# Nanobody mutations at a helix-and-loop site on a sigma factor

A surface that mixes hydrophobic side chains, charges and exposed backbone poses a chemical problem: a binder must cover the nonpolar parts while replacing the hydrogen bonds that the polar parts make with water. Here that surface belongs to a Sigma-70 family RNA polymerase sigma factor from Bacillaceae, and the binder is a nanobody. All structures and outcomes come from computational prediction, not from laboratory measurement.

Target sequence: MEDGKREVYMEEELQWINKVLSGNKQVYAQIINKYKDPLYATILRMTRNQQDAADLVQEAFIKVYHQLGKFDGKGSFSSWIYRVAINHCMDEFRKKRHKTIENEMR

Starting nanobody: QVQLVESGGGLVQAGGSLRLSCAASGITFSSYAMAWYRQDPGKQRALVARIVPAGTPFYDDSVKGRFTISRDNAKNTVHLQMNSLKPEDTAVYYCNAFNYARGVSYWGQGTQVTVSS

The predicted pose of the binder on its target:
Amino acid sequence: MEDGKREVYMEEELQWINKVLSGNKQVYAQIINKYKDPLYATILRMTRNQQDAADLVQEAFIKVYHQLGKFDGKGSFSSWIYRVAINHCMDEFRKKRHKTIENEMR
Amino acid sequence: QVQLVESGGGLVQAGGSLRLSCAASGITFSSYAMAWYRQDPGKQRALVARIVPAGTPFYDDSVKGRFTISRDNAKNTVHLQMNSLKPEDTAVYYCNAFNYARGVSYWGQGTQVTVSS
Repeated sequence: MEDGKREVYMEEELQWINKVLSGNKQVYAQIINKYKDPLYATILRMTRNQQDAADLVQEAFIKVYHQLGKFDGKGSFSSWIYRVAINHCMDEFRKKRHKTIENEMR
Repeated sequence: QVQLVESGGGLVQAGGSLRLSCAASGITFSSYAMAWYRQDPGKQRALVARIVPAGTPFYDDSVKGRFTISRDNAKNTVHLQMNSLKPEDTAVYYCNAFNYARGVSYWGQGTQVTVSS
């Protein structure tokens, strides 16, 4: 017996995601426009550096684009996109911290 | 009525391979993103791989380079080629169909994959 339970998500963001994944890459700008400022504010608090924050936001959206099909409609897209972006920042902070330690040891 | 029927599961030694298949009926198959999820005992189903209607695949990091998802729109099937299997890959694998435009999801009953060391 097939489990045919139907899950329905009617948010505007799901329409954007559908269009991007269907090949309409121009629609990705809608996702960027919605999330760039709040992500920047969050990341700026983490970096305390405006240029670093801007760079990380740009890199985060590149990661989000390449991982977009992993979003499965479970939970909010907001939670998903923040998790991808914050995880990216934490990975980059570990690299920066490691590089700083190497420089001090020289 | 929508049906997703998985096949190809079984017992295999670590390092071996399996090919899962899912036959879909009752949907306009070419409009759906098709996926494989897996579920460990006591845990929630986790995405393994998805292939969107345009053909682009997406993989969980733990399976990249070992698993390959593919679809055949003429036969209404999706496949998961699983190579270099590890005991950690032991799970019930579920076929999933998801339509992003409508927000509609369907599930199969699952097929057991057991990887022995």

Numbering is sequential along each chain and follows no antibody scheme. Mutations are always in the binder, and each variant is compared with its parent, the best design so far.

Initially, CDR2 lies against target Leu21, Gln67, Gly69 and Lys70, while CDR3 reaches target Gln15, Ile17, Asn18, Leu21 and the Gly69–Asp72 stretch. From the framework, Tyr37 hydrogen-bonds to target Asp72 and Asp61 forms a salt bridge with target Lys70.

## 1. Tyr59→Glu/Tyr100→His

The short version for Tyr59→Glu/Tyr100→His: likely much worse binding. In the parent, the backbone of Tyr59 in CDR2 hydrogen-bonds to target Lys70. Tyr100 in CDR3 rests on target Ile17, Asn18 and Leu21 and hydrogen-bonds to the backbone of Gly69 and Phe71. Histidine is shorter and more polar, so it may fill this site poorly, but the variant has no reliable placement and the two effects cannot be separated.

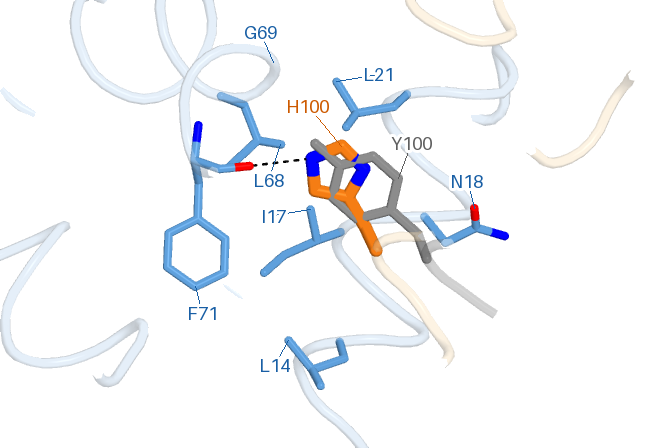
Tyr100→His near target Ile17, Asn18, Leu21 and Phe71, with the old side chain gray, the new one orange and target residues blue. Throughout, dashed lines are the polar contacts of just the one model drawn; only those that persist from model to model count as bonds in the text.

## 2. Val104→Gln/Ser105→Asp

With Val104→Gln/Ser105→Asp in place, predicted binding is far weaker than for the parent. These CDR3 positions only graze the target, Val104 at Arg6 and Glu7, and Ser105 at Lys5 and Arg6. Such light contacts do not explain why the variant fails to dock convincingly; a change in loop shape is one possibility.

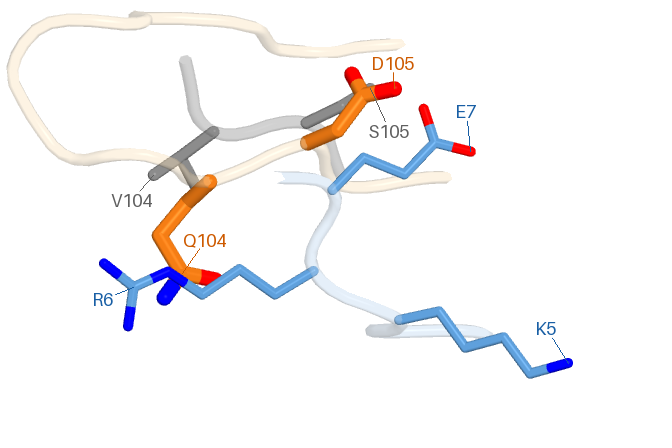
Val104→Gln/Ser105→Asp laid onto the parent's pose beside target Lys5, Arg6 and Glu7.

## 3. Phe98→Arg/Ala101→Ser

It seems that Phe98→Arg/Ala101→Ser is inconsequential for predicted binding. In CDR3, Arg98 leans on target Asp72 as phenylalanine did and adds a hydrogen bond to its backbone. Ser101 retains alanine's backbone bond to target Gln15 and its contact with Asn18. Ala54 gains a backbone bond to target Leu21, but Tyr37 and Arg50 lose their hold on Asp72, so gains and losses may cancel. The parent is retained.

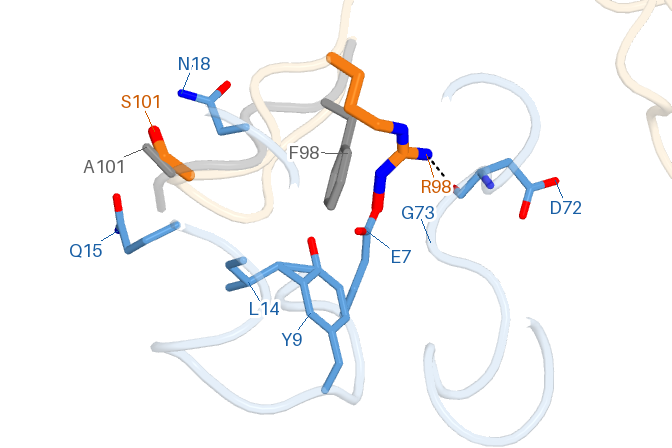
Phe98→Arg/Ala101→Ser with target Gln15, Asn18, Asp72 and Gly73.

## 4. Arg50→Lys/Phe58→Tyr

For Arg50→Lys/Phe58→Tyr, the computed effect on binding is favorable. In CDR2, Lys50 keeps the hydrogen bond to the target Gly69 backbone but no longer touches Asp72. Tyr58 stays on target Gln67 and Gly69 and trades Leu21 for Lys70.

The binder shifts, bringing Pro53 onto target Ser22 and pairing the backbones of Ala54 and target Leu21. It gives up the bond from Tyr37 to target Asp72 and the contact of Leu47 with target Lys70. The new seating of CDR2 may account for the gain, and both mutations carry forward.

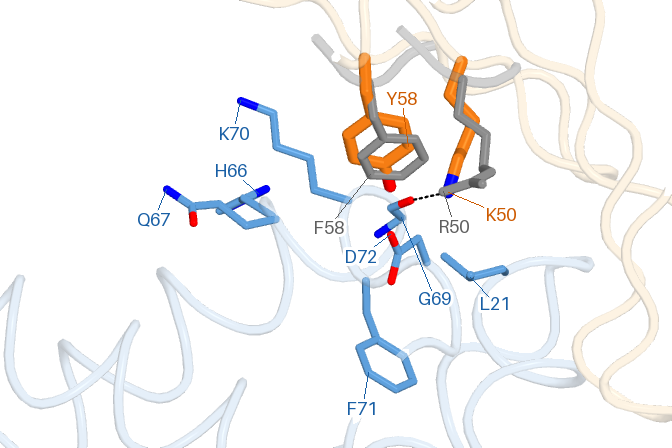
Arg50→Lys/Phe58→Tyr with target Leu21, Gln67, Gly69, Lys70 and Asp72.

## 5. Pro53→Gln/Tyr59→Phe

With Pro53→Gln/Tyr59→Phe, modelled affinity improves. Pro53 merely sat against target Ser22, whereas Gln53 hydrogen-bonds to Asn18 and Ser22 and lies against Leu21 and Ser22. A flexible amide suits these polar groups on the helix. Phe59 keeps the backbone bond to target Lys70, which needs no hydroxyl. The contacts point toward glutamine, although it is not tested alone, and this variant becomes the parent.

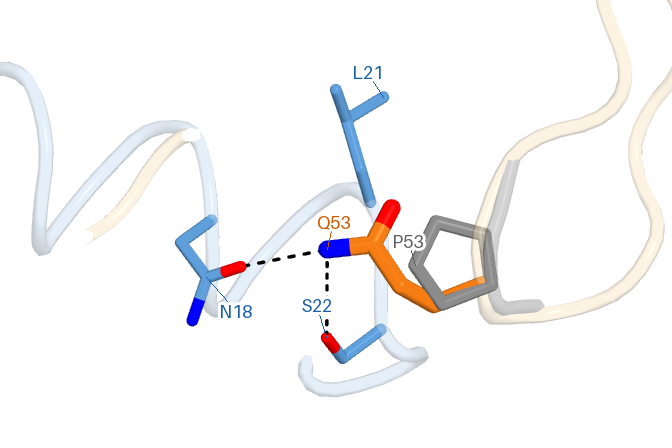
Pro53→Gln with target Asn18, Leu21 and Ser22.

## 6. Lys50→Thr/Ala101→Gly

Lys50→Thr/Ala101→Gly is expected to leave the nanobody a much weaker binder. No dependable complex emerges. Threonine may be too short to reach the target Gly69 backbone, as lysine and arginine do. Glycine removes the methyl group beside target Asn18 and could loosen the backbone that bonds to Gln15.

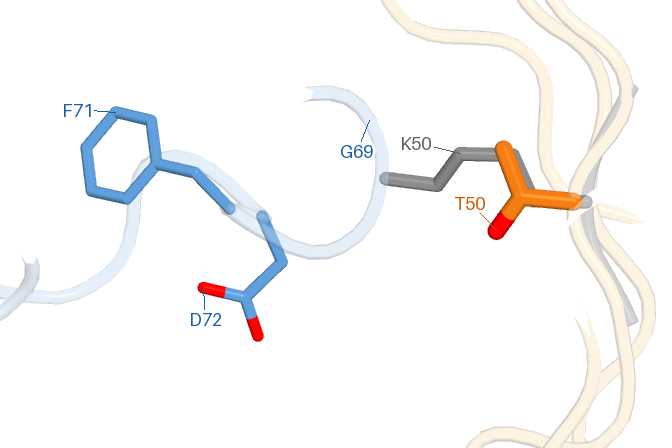
Lys50→Thr laid onto the parent's pose near target Gly69, Phe71 and Asp72.

## 7. Ala54→Val/Tyr100→Trp

In short, Ala54→Val/Tyr100→Trp likely binds far worse. Branched valine might disturb the backbone pairing of position 54 with target Leu21. Tryptophan is bulkier than Tyr100, which now also contacts the target Phe71, and it lacks the hydroxyl. Either misfit could explain why the binder finds no settled position.

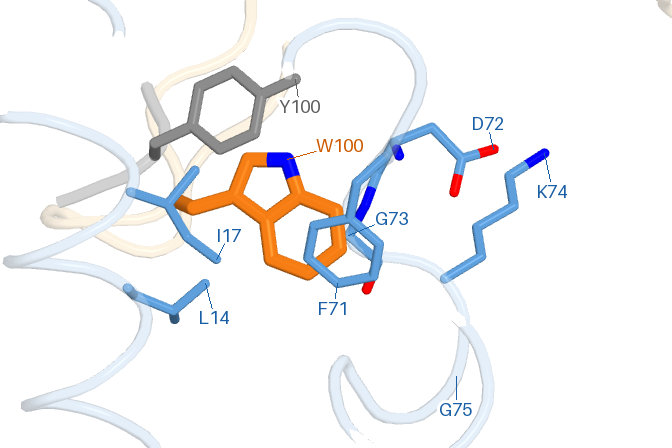
Tyr100→Trp laid onto the parent's pose near target Leu14, Ile17 and Phe71.

## 8. Phe59→Glu/Tyr100→Leu

With Phe59→Glu/Tyr100→Leu in place, computed binding is weaker than for the parent. Glu59 loses the backbone bond to target Lys70 and forms no lasting contact, despite their opposite charges. Leu100 touches target Leu14, Ile17 and Phe71, but gives up Asn18, Leu21 and the bonds to the Gly69 and Phe71 backbone.

Ala101 also loses its bond to target Gln15, and a new bond from Tyr58 to the target His66 backbone evidently does not compensate. Hydrophobic contact alone appears to be a poor substitute for tyrosine.

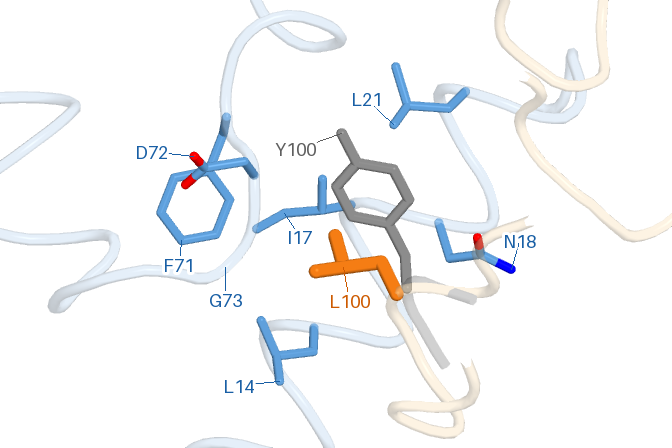
Tyr100→Leu with target Leu14, Ile17, Leu21 and Phe71.

## 9. Phe59→Asp/Phe98→Tyr/Tyr100→His

Phe59→Asp/Phe98→Tyr/Tyr100→His appears unfavorable to predicted binding. Asp59, like glutamate before it, disengages from target Lys70. Tyr98 keeps target Asp72 but loses the parent's contact with Gly73. His100 still lies on target Ile17, Asn18 and Leu21 and bonds to the Phe71 backbone, but no longer bonds to Gly69, perhaps for lack of reach. The bond from Ala101 to target Gln15 disappears again, so the losses are spread over both loops.

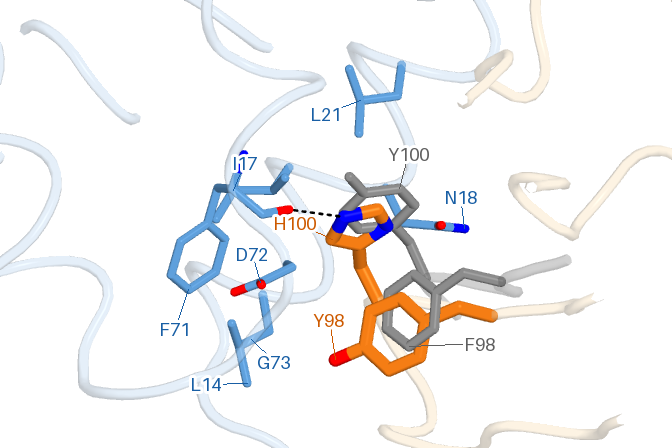
Phe98→Tyr/Tyr100→His with target Ile17, Leu21, Phe71, Asp72 and Gly73.

## 10. Lys50→Arg/Val52→Ala/Ala54→Asp

The modelled effect of Lys50→Arg/Val52→Ala/Ala54→Asp is favorable for binding. Asp54 keeps the backbone pairing with target Leu21, lies along Leu21, Ser22 and Gly23, hydrogen-bonds to the Gly23 backbone and forms a salt bridge with Lys25. A short carboxylate plausibly suits this helix end, with a positive charge nearby.

Ala52 still touches target Leu21, and the restored Arg50 both bonds to and rests on target Gly69. Tyr37 regains target Asp72, Leu47 regains target Lys70, and Tyr58 moves from Lys70 back to Leu21. The three mutations share the credit and all carry forward.

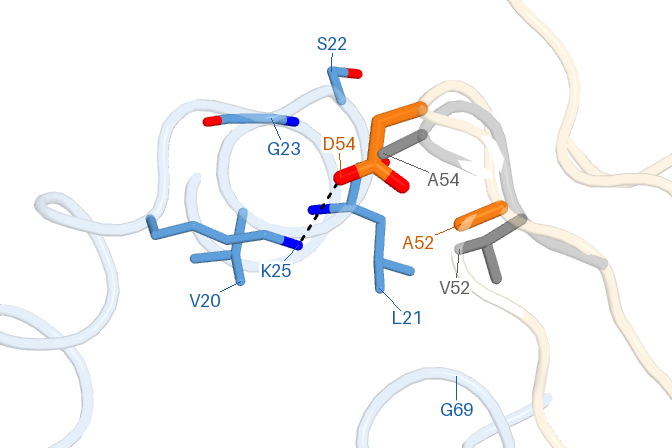
Val52→Ala/Ala54→Asp with target Leu21, Ser22, Gly23 and Lys25.

## 11. Tyr100→Phe/Gly103→Ser

With Tyr100→Phe/Gly103→Ser, predicted affinity worsens sharply. Phenylalanine keeps the ring but lacks the hydroxyl that probably engages the target backbone at Gly69 and Phe71. Gly103 in CDR3 only brushes target Arg6, although a side chain there could alter the loop. The variant's placement is too uncertain to distinguish these causes.

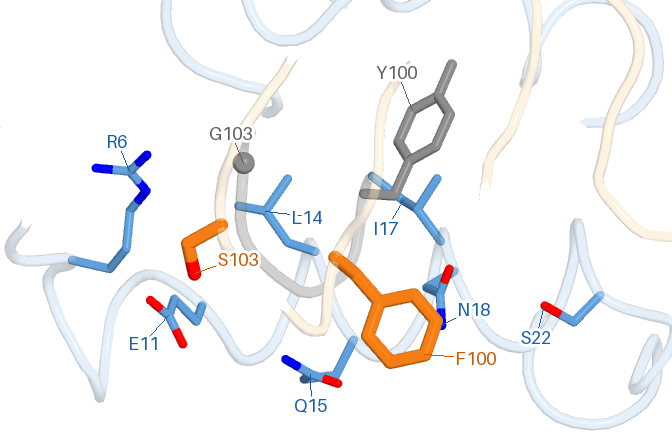
Tyr100→Phe/Gly103→Ser laid onto the parent's pose near target Arg6, Leu14, Ile17 and Asn18.

## 12. Phe98→Thr/Ala101→Lys

Phe98→Thr/Ala101→Lys leaves the nanobody a far weaker binder in the prediction, with no credible docked arrangement. Threonine may not reach target Asp72, which phenylalanine, tyrosine and arginine all touch. Lysine may crowd target Gln15 and Asn18, where alanine and serine fit.

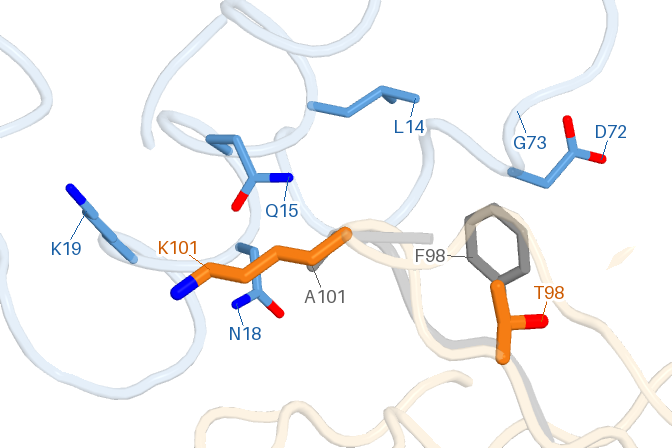
Phe98→Thr/Ala101→Lys laid onto the parent's pose near target Gln15, Asn18, Asp72 and Gly73.

## 13. Ala52→Gln/Gly103→Thr

The short version for Ala52→Gln/Gly103→Thr: likely much worse binding. Glutamine puts a longer, polar group where alanine and valine both rest on target Leu21. Threonine replaces the flexible glycine near target Arg6 with a branched residue. Either could be responsible, and the complex is too ill-defined to say which.

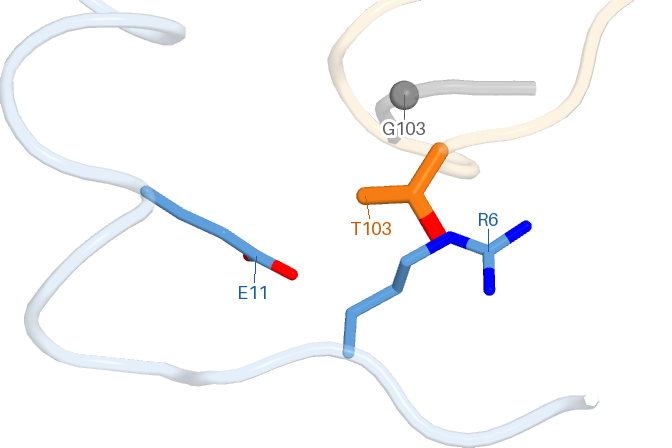
Gly103→Thr laid onto the parent's pose near target Arg6 and Glu11.

## 14. Phe59→Tyr/Gly103→Arg

With Phe59→Tyr/Gly103→Arg in place, binding is expected to be far weaker than for the parent. The binder is no longer placed reliably. Tyr59 supported the backbone bond to target Lys70 in earlier designs, so suspicion falls on Arg103, though it is not isolated. Charge repulsion from target Arg6 is possible, but lost loop flexibility would also fit the serine and threonine variants.

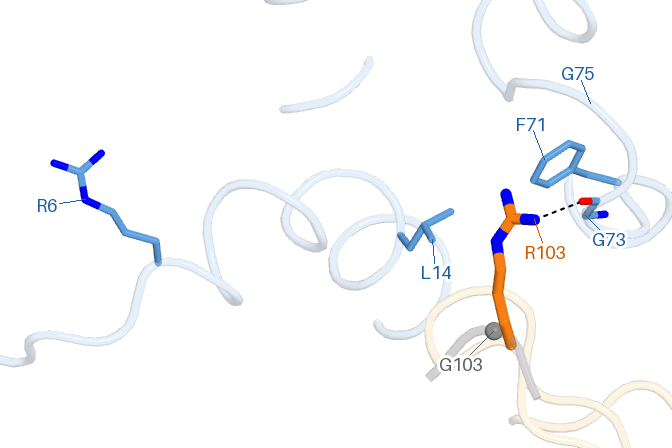
Gly103→Arg with target Arg6, Leu14 and Phe71.

## 15. Tyr100→Val/Gly103→Leu

It seems that Tyr100→Val/Gly103→Leu is strongly unfavorable to modelled binding. Valine has neither tyrosine's span across target Ile17, Asn18 and Leu21 nor a side-chain hydrogen-bonding group. Leucine adds bulk where glycine only skimmed target Arg6. No trustworthy binding mode remains from which to apportion the loss.

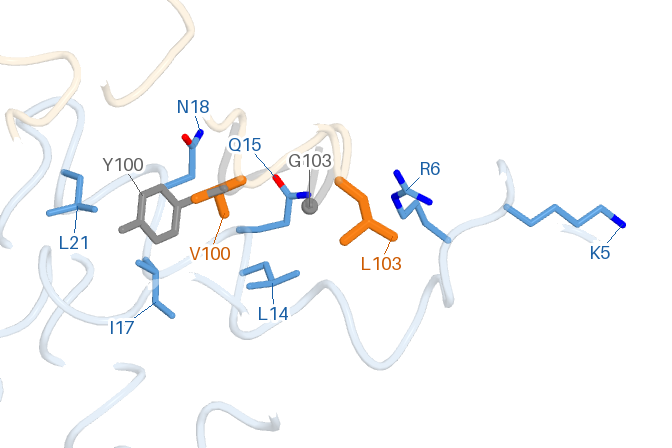
Tyr100→Val/Gly103→Leu laid onto the parent's pose near target Arg6, Ile17, Asn18 and Leu21.

## 16. Tyr100→Arg/Gly103→Arg

For Tyr100→Arg/Gly103→Arg, the predicted effect on binding is highly unfavorable, and docking is again uncertain. Arg100 would bring a charge into the largely nonpolar site formed by target Ile17, Leu21 and Phe71. Arg103 again removes the glycine near target Arg6, so either mutation might suffice.

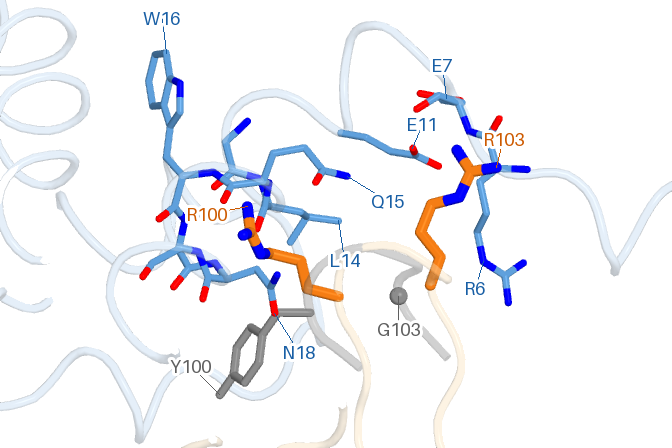
Tyr100→Arg/Gly103→Arg laid onto the parent's pose near target Arg6, Leu14, Ile17 and Asn18.

## What the target favors

The best design is variant 10, which is predicted to bind far better than the start and has a confidently modelled interface. Its net mutations all lie in CDR2: Val52→Ala/Pro53→Gln/Ala54→Asp/Phe58→Tyr/Tyr59→Phe.

Final sequence: QVQLVESGGGLVQAGGSLRLSCAASGITFSSYAMAWYRQDPGKQRALVARIAQDGTPYFDDSVKGRFTISRDNAKNTVHLQMNSLKPEDTAVYYCNAFNYARGVSYWGQGTQVTVSS

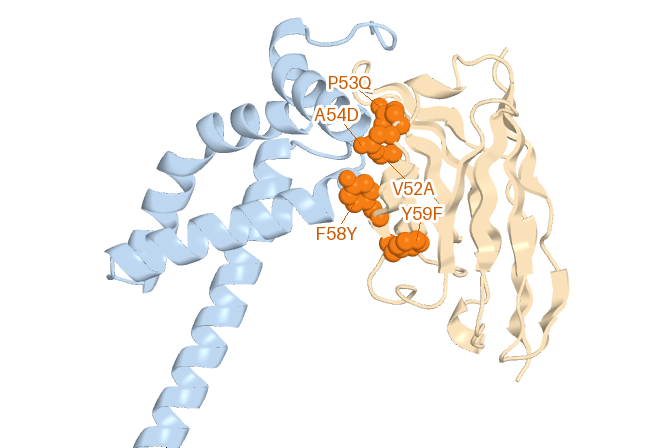
The final complex, with the target pale blue, the binder pale orange and side chains that differ from the start as orange spheres.

In CDR3, the predictions favor tyrosine at position 100, combining a ring against target Ile17, Leu21 and Phe71 with hydrogen bonds to the Gly69 and Phe71 backbone. They also favor a large residue at 98 to reach target Asp72, alanine or serine at 101 beside target Gln15 and Asn18, and glycine at 103.

In CDR2, they favor a long basic residue at 50 for the target Gly69 backbone and a small nonpolar one at 52 against target Leu21. Glutamine at 53 serves target Asn18 and Ser22, aspartate at 54 serves target Gly23 and Lys25, and aromatic residues suit 58 and 59, along target Gln67–Lys70. Framework Tyr37, Leu47 and Asp61 complete the interface at target Asp72 and Lys70.

The predictions argue against replacing Tyr100 or Gly103, placing an acid at 59, or changing Val104 and Ser105 together to glutamine and aspartate. Because every variant combines mutations, these position-by-position preferences remain inferences.